Substitutions in a nanobody designed against a Rothia NUDIX hydrolase

The nanobody covered a surface of the Rothia NUDIX family hydrolase comprising arginine-bearing strands, a hydrophobic patch beside a helix, and an acidic loop. All structures were computed, and each change in binding reflects a model's assessment of the interface rather than a measurement.

Target: MDFRTTAAGHQYGVRASALIMHAGKLLTYSHHNKYFVPGGAVHVGEHSTDAVRREIREELGIDCTVRRLAFVGEHLFTVHGMPNHRIEFHYLVDVDSETVPITTRDEGHHYPCVWLPLQSLADYPLKPEFLTHELPQWDGELTHIATVE

Starting nanobody: QVQLVESGGGLVQPGGSLRLSCAASGFDFEYYNMGWFRQDPGKEREFVAALSVVLDSTAYADSVKGRFTISRDNAKNTLYLQMNNPKPEDTAVYYCARGRLNDRHQSVENVKYWGQGTQVTVSS

Modelled complex:
Amino acid sequence: MDFRTTAAGHQYGVRASALIMHAGKLLTYSHHNKYFVPGGAVHVGEHSTDAVRREIREELGIDCTVRRLAFVGEHLFTVHGMPNHRIEFHYLVDVDSETVPITTRDEGHHYPCVWLPLQSLADYPLKPEFLTHELPQWDGELTHIATVE
Amino acid sequence: QVQLVESGGGLVQPGGSLRLSCAASGFDFEYYNMGWFRQDPGKEREFVAALSVVLDSTAYADSVKGRFTISRDNAKNTLYLQMNNPKPEDTAVYYCARGRLNDRHQSVENVKYWGQGTQVTVSS
Repeated sequence: MDFRTTAAGHQYGVRASALIMHAGKLLTYSHHNKYFVPGGAVHVGEHSTDAVRREIREELGIDCTVRRLAFVGEHLFTVHGMPNHRIEFHYLVDVDSETVPITTRDEGHHYPCVWLPLQSLADYPLKPEFLTHELPQWDGELTHIATVE
Repeated sequence: QVQLVESGGGLVQPGGSLRLSCAASGFDFEYYNMGWFRQDPGKEREFVAALSVVLDSTAYADSVKGRFTISRDNAKNTLYLQMNNPKPEDTAVYYCARGRLNDRHQSVENVKYWGQGTQVTVSS
């Protein structure tokens, strides 16, 4: 069960997402002229590693190996006038790249899967934006990211 | 505990070759960026080479490009520097390093952990 709530005038939630990389590129999907990494809400009673595994199965129809937690994000931002407070876990995730579909499979919505070059992520409107700079230079240490947009 | 232990230093003649090793322990070696620095007495440590995991790339100081090769063996938790055609100017203490190292980050401020160093002397 996906969970989002409104508290103190904010949409509050916890997400987990997958950093899937192959041949110098990052797997994303495109939606409304932006790029997103696969992932979704962490359910109540669910560990974030299990959430990532579940979301990859739901969105891409494949199994994966969750390797490392690379980033923990704390993000404050606004969507259509609604303030959001989000906690997000970003895991390195391995897949068989040959099994990655052309489009996502999420609940009647099909978005193109797009492999973005890691060397030039900053040239793309990738969300969350911090990945464009932090992922290519990630050095193996779990990194805490806090943003206000 | 993070430990980096260099070996393989010594005397080498100009035009010869030498291979440095850095045995790493105390961390999940395959996920971390690693590199080599070197230092002459009385001078600052200078960048030699780096491996970046996410970018899957190597970087070299201009002074060693084409002569030195950085590599790693994840099964042995060991970083290498192959030094071919060394010159007297390559004489230095060589340090294994772990830190935020890649083609754009190549300074001592990017290093979080250092080895103890191994002396390389290229005869003149």

Numbering is sequential along each chain. Initially, the binder's CDR1 loop met target Arg67, Arg68 and Leu92 and reached Gly140 and Glu141. CDR2 rested on target Leu118, Leu135, Pro136 and Trp138, while CDR3 engaged Glu134, Gln137, Asp139 and Glu141. Each variant was built on and compared with the incumbent, the best design up to that point.

(1) p.Asp28Ile+p.Tyr31Asp, both in CDR1, yielded a binder predicted to grip the target less firmly than the starting design. Position 28 traded its salt bridge with target Arg68 for packing. Tyr31 had hydrogen-bonded to target Arg67 and packed against Arg68 and Leu92; Asp31 formed salt bridges with both arginines but lost Leu92. Binder Val54 also lost target Leu135. The new charge pairs apparently did not offset these losses.

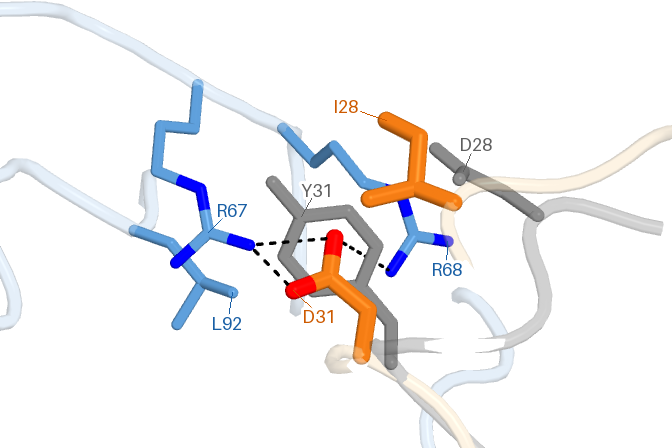
p.Asp28Ile+p.Tyr31Asp near target Arg67, Arg68 and Leu92, with old side chains gray, new ones orange and target residues blue. These views use one predicted model apiece and draw its polar contacts as dashes; only those that persist from model to model count as bonds in the text.

(2) The p.Tyr31Gly variant was predicted to bind far worse. Glycine removed the ring that had lain against target Arg68 and Leu92 and the hydrogen bond to Arg67. No reliable binding arrangement emerged, suggesting that this tyrosine anchored CDR1.

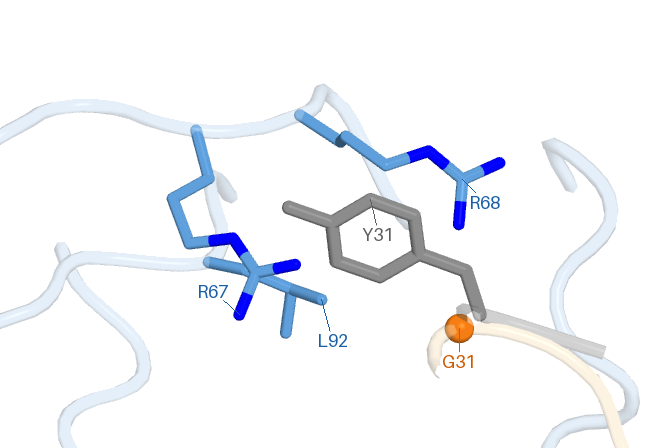
p.Tyr31Gly with target Arg67, Arg68 and Leu92.

(3) With p.Val54Thr+p.Tyr113Phe, the modelled complex was less stable. In CDR2, Val54 had nestled among target Leu118, Leu135, Pro136 and Trp138. Thr54 hydrogen-bonded to the Trp138 backbone but lost Leu118. A hydroxyl may have suited this nonpolar patch poorly, although the CDR3 substitution at 113, where neither residue held a contact, could also have contributed.

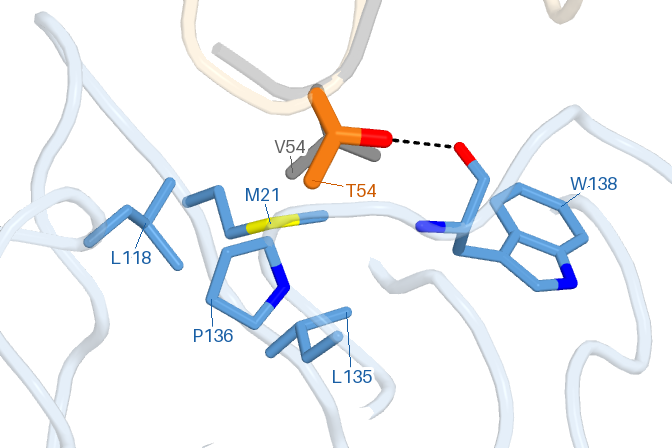
p.Val54Thr with target Met21, Leu118, Leu135, Pro136 and Trp138.

(4) p.Asp28Arg produced a far weaker predicted grip. It replaced the salt-bridge partner of target Arg68 with a like charge, and the binder could no longer be placed with confidence. Repulsion was a likely cause.

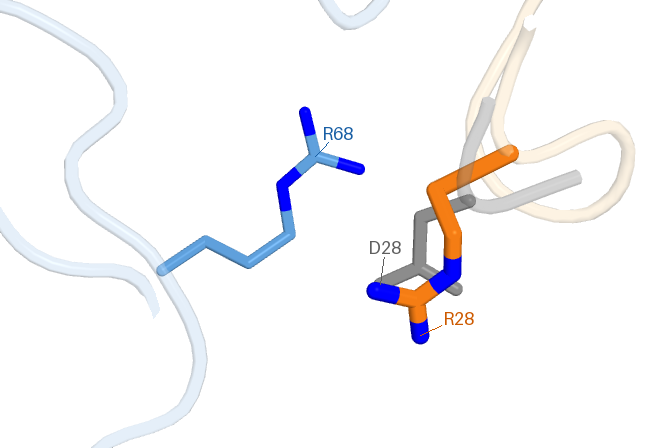
p.Asp28Arg with target Arg68.

(5) The p.Tyr31Thr+p.Tyr32Asp variant bound far worse in the model. Tyr32 had hydrogen-bonded to target Arg68 and the Gly140 backbone while packing against Gly140 and Glu141. Without either CDR1 tyrosine, the binder's position was uncertain. Short polar side chains probably could not replace the rings, but the two effects were not separable.

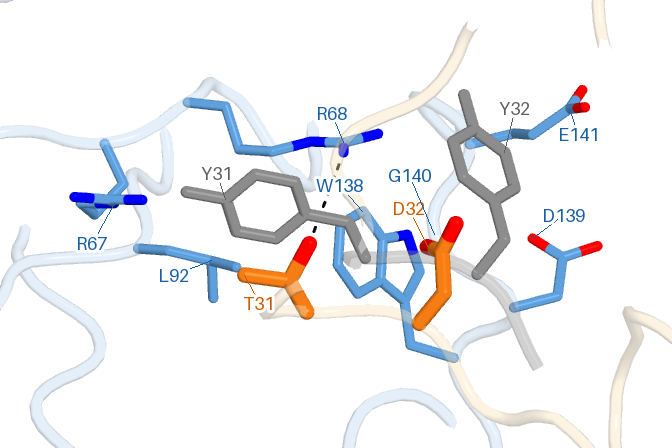
p.Tyr31Thr+p.Tyr32Asp with target Arg67, Arg68, Leu92 and Trp138 through Glu141.

(6) Introducing p.Tyr32Lys left the predicted complex far less stable, with no dependable geometry. Lysine might have paired with target Glu141, but it lacked the ring that had linked Arg68 to the acidic loop. With both charges tried here faring badly, tyrosine's shape and hydrogen bonding seemed the more important properties.

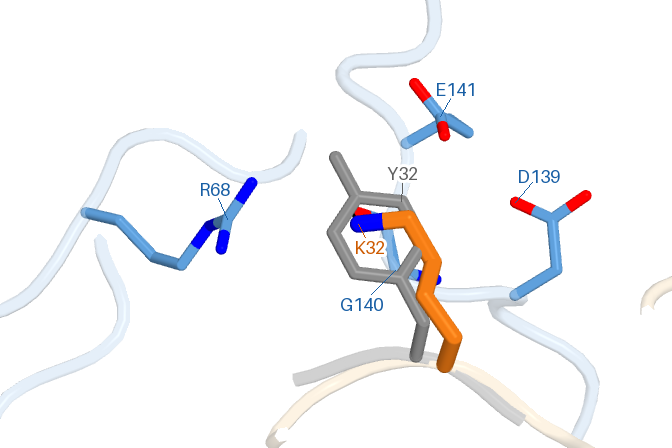
p.Tyr32Lys with target Arg68, Asp139, Gly140 and Glu141.

(7) p.Val54Trp gave a binder expected to hold the target less firmly. Tryptophan kept target Trp138 and reached Met21 and Leu92, but gave up Leu118, Leu135 and Pro136. Binder Asp56 newly touched target Ala23. Together with the threonine variant, this suggested a site suited to a side chain both compact and nonpolar.

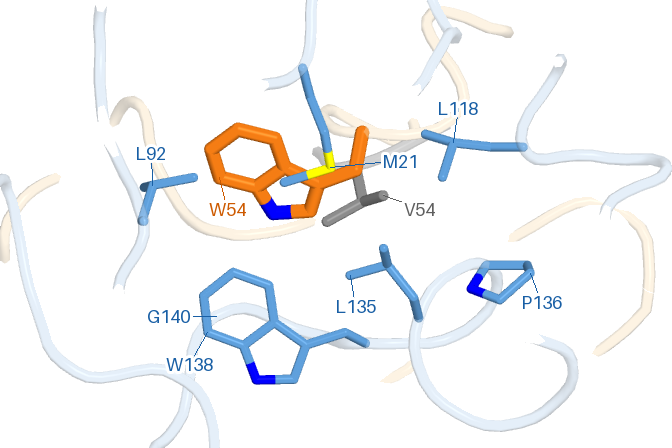
p.Val54Trp with target Met21, Leu92, Leu118, Leu135, Pro136, Trp138 and Gly140.

(8) Predicted binding was worse for the p.Leu55Gly variant. This CDR2 leucine had covered target Leu118 and Pro136, whereas glycine only grazed Gly24 and Leu118. Binder Arg100 also lost its packing against target Asp139. Reduced hydrophobic burial plausibly explained the decline.

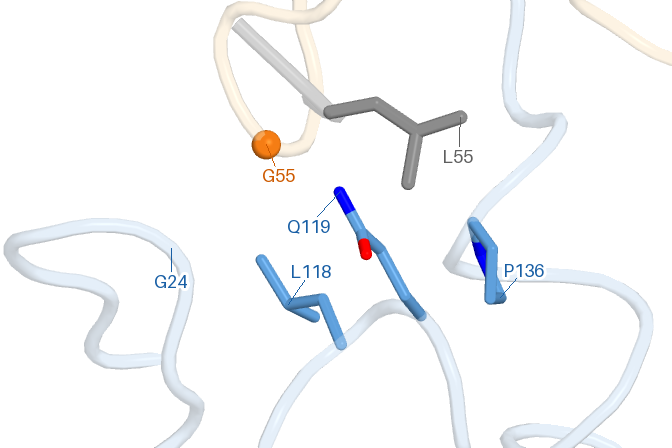
p.Leu55Gly with target Gly24, Leu118, Gln119 and Pro136.

(9) Once the binder carried p.Tyr31Lys, the computed complex was far less stable and its arrangement unresolved. Lysine presumably sacrificed aromatic packing against target Arg68 and Leu92 while bringing positive charge toward Arg67 and Arg68.

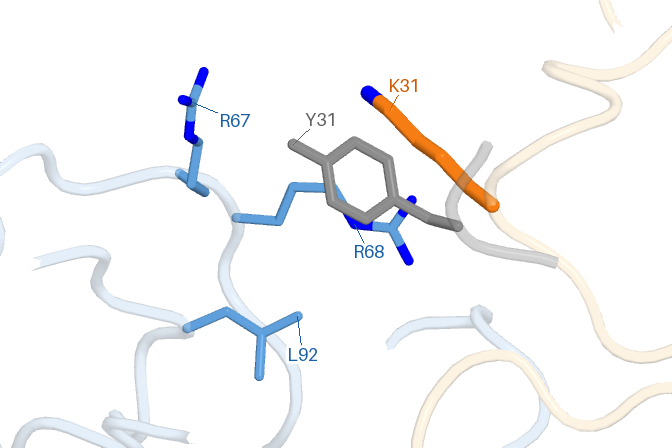
p.Tyr31Lys with target Arg67, Arg68 and Leu92.

(10) p.Asp56Gly yielded a binder predicted to grip more firmly, and it replaced the starting design as the incumbent. Neither residue at this CDR2 position maintained a target contact, so contacts did not explain the gain. Glycine may have let the loop bearing Val54 and Leu55 settle more favorably.

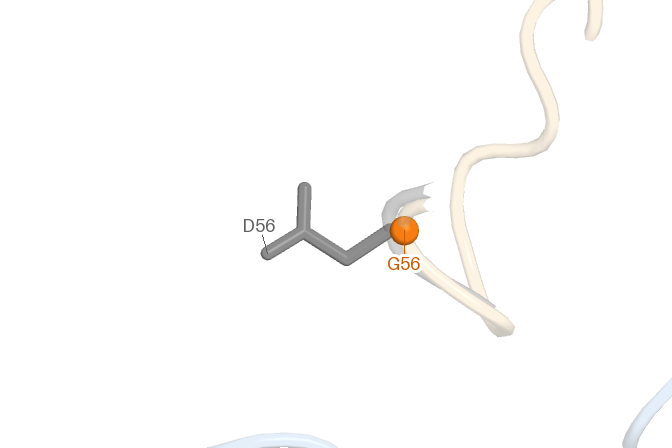
p.Asp56Gly, with no target residue near enough to draw.

(11) The p.Tyr31Trp+p.Gln106Arg variant was predicted to bind worse and was not retained. In the incumbent, Tyr31 packed against target Arg68, Leu92 and Trp138; Trp31 kept the first two but exchanged Trp138 for Arg67. Position 106, in CDR3, had no lasting contact in either form. The larger ring may have fitted less well, though it was not tested alone.

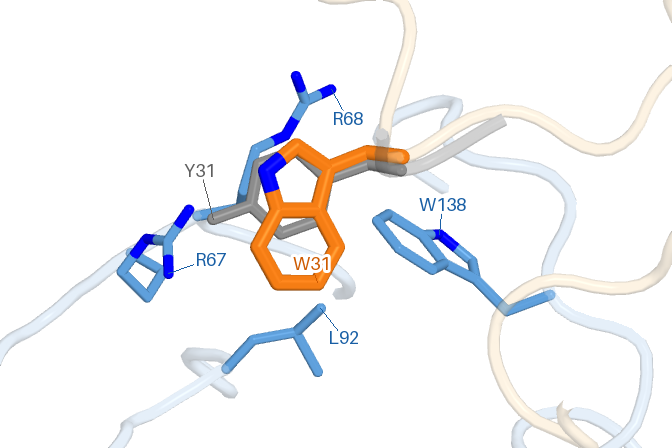
p.Tyr31Trp with target Arg67, Arg68, Leu92 and Trp138.

(12) With p.Asn33Ser+p.Gly56Asp, the modelled complex became far less stable. Asn33, in CDR1, had packed against target Asp139, while the shorter serine merely brushed Trp138 and Asp139. The restored Asp56 still made no steady contact but undid the earlier gain. The size of the drop suggested that both substitutions contributed.

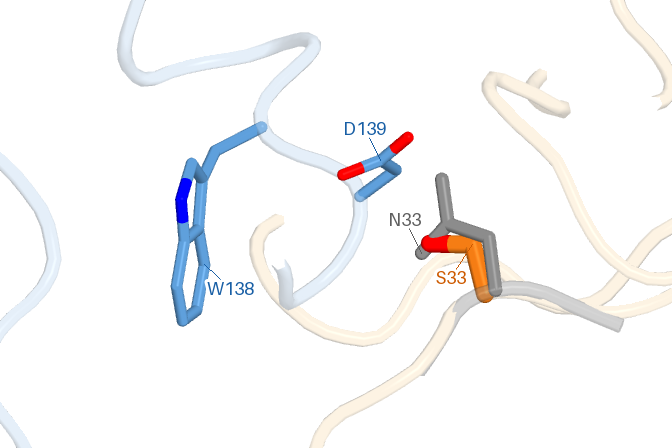
p.Asn33Ser with target Trp138 and Asp139.

(13) p.Gln106Arg alone left the predicted grip about as firm as the incumbent's and was not adopted. Neither side chain engaged the target consistently, although binder Arg100 lost its salt bridge with target Glu134. This result pointed to Trp31 as the likelier liability in variant 11.

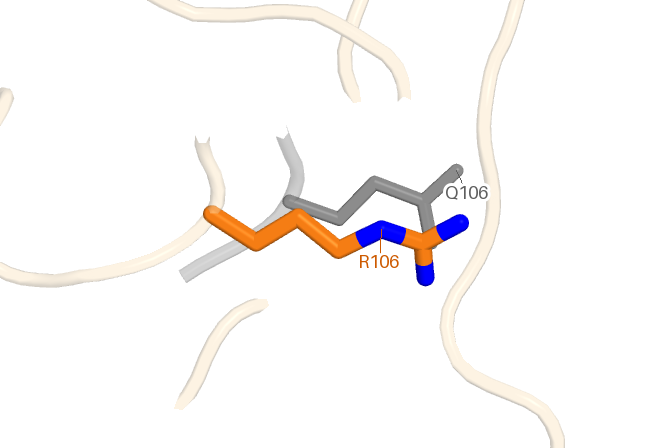
p.Gln106Arg, with no target residue within drawing range.

(14) The p.Gln106Arg+p.Val108Ala variant bound better in the model and became the incumbent. Neither CDR3 position held a target contact before or after. Since Arg106 alone had been roughly neutral, Ala108 was implicated, by itself or together with Arg106, perhaps through loop conformation.

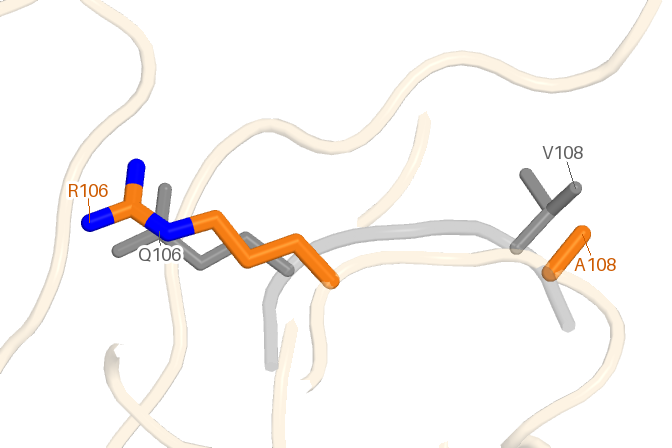
p.Gln106Arg+p.Val108Ala, with no target residue close enough to show.

(15) Adding p.Arg100His+p.Asn110Gly in CDR3 made the predicted complex more stable, and both were kept. Arg100 had formed a salt bridge with target Glu134; His100 instead packed against Gln137 and hydrogen-bonded to Asp139. The compact polar ring may have suited this junction of helix and loop. Position 110 had no stable contact with either residue, but its contribution could not be excluded.

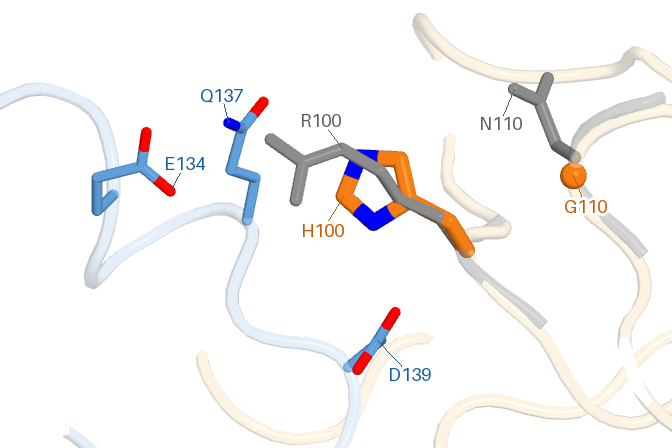
p.Arg100His+p.Asn110Gly with target Glu134, Gln137 and Asp139.

The best design overall was variant 15, carrying p.Asp56Gly+p.Arg100His+p.Gln106Arg+p.Val108Ala+p.Asn110Gly. It was predicted to bind far better than the starting nanobody, through a confidently modelled interface.

Final nanobody: QVQLVESGGGLVQPGGSLRLSCAASGFDFEYYNMGWFRQDPGKEREFVAALSVVLGSTAYADSVKGRFTISRDNAKNTLYLQMNNPKPEDTAVYYCARGHLNDRHRSAEGVKYWGQGTQVTVSS

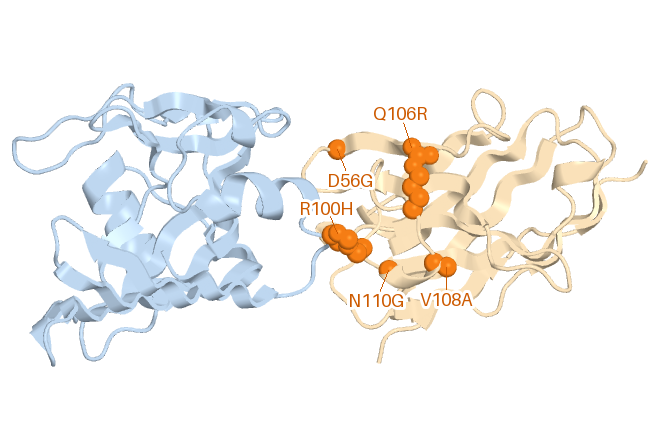
The final complex, with the target pale blue, the binder pale orange and side chains differing from the start as orange spheres.

Against this target, the predictions favored an acidic binder residue at 28, paired with target Arg68, and tyrosines at 31 and 32, spanning from Leu92 and Arg68 to Gly140 and Glu141. The hydrophobic patch around target Leu118 and Pro136 was best served by a compact valine at 54 and a leucine at 55. Along the acidic loop, the favored design placed Asn33 and His100 against target Asp139, and Arg98 and Lys112 against Glu141, although 98 and 112 were never varied. Smaller residues at the noncontacting positions 56, 108 and 110 accompanied the gains, with only Gly56 tested alone. The predictions disfavored positive charge facing the target's arginines, replacement of either tyrosine at 31 or 32, bulk and possibly polarity at 54, and loss of the side chain at 55.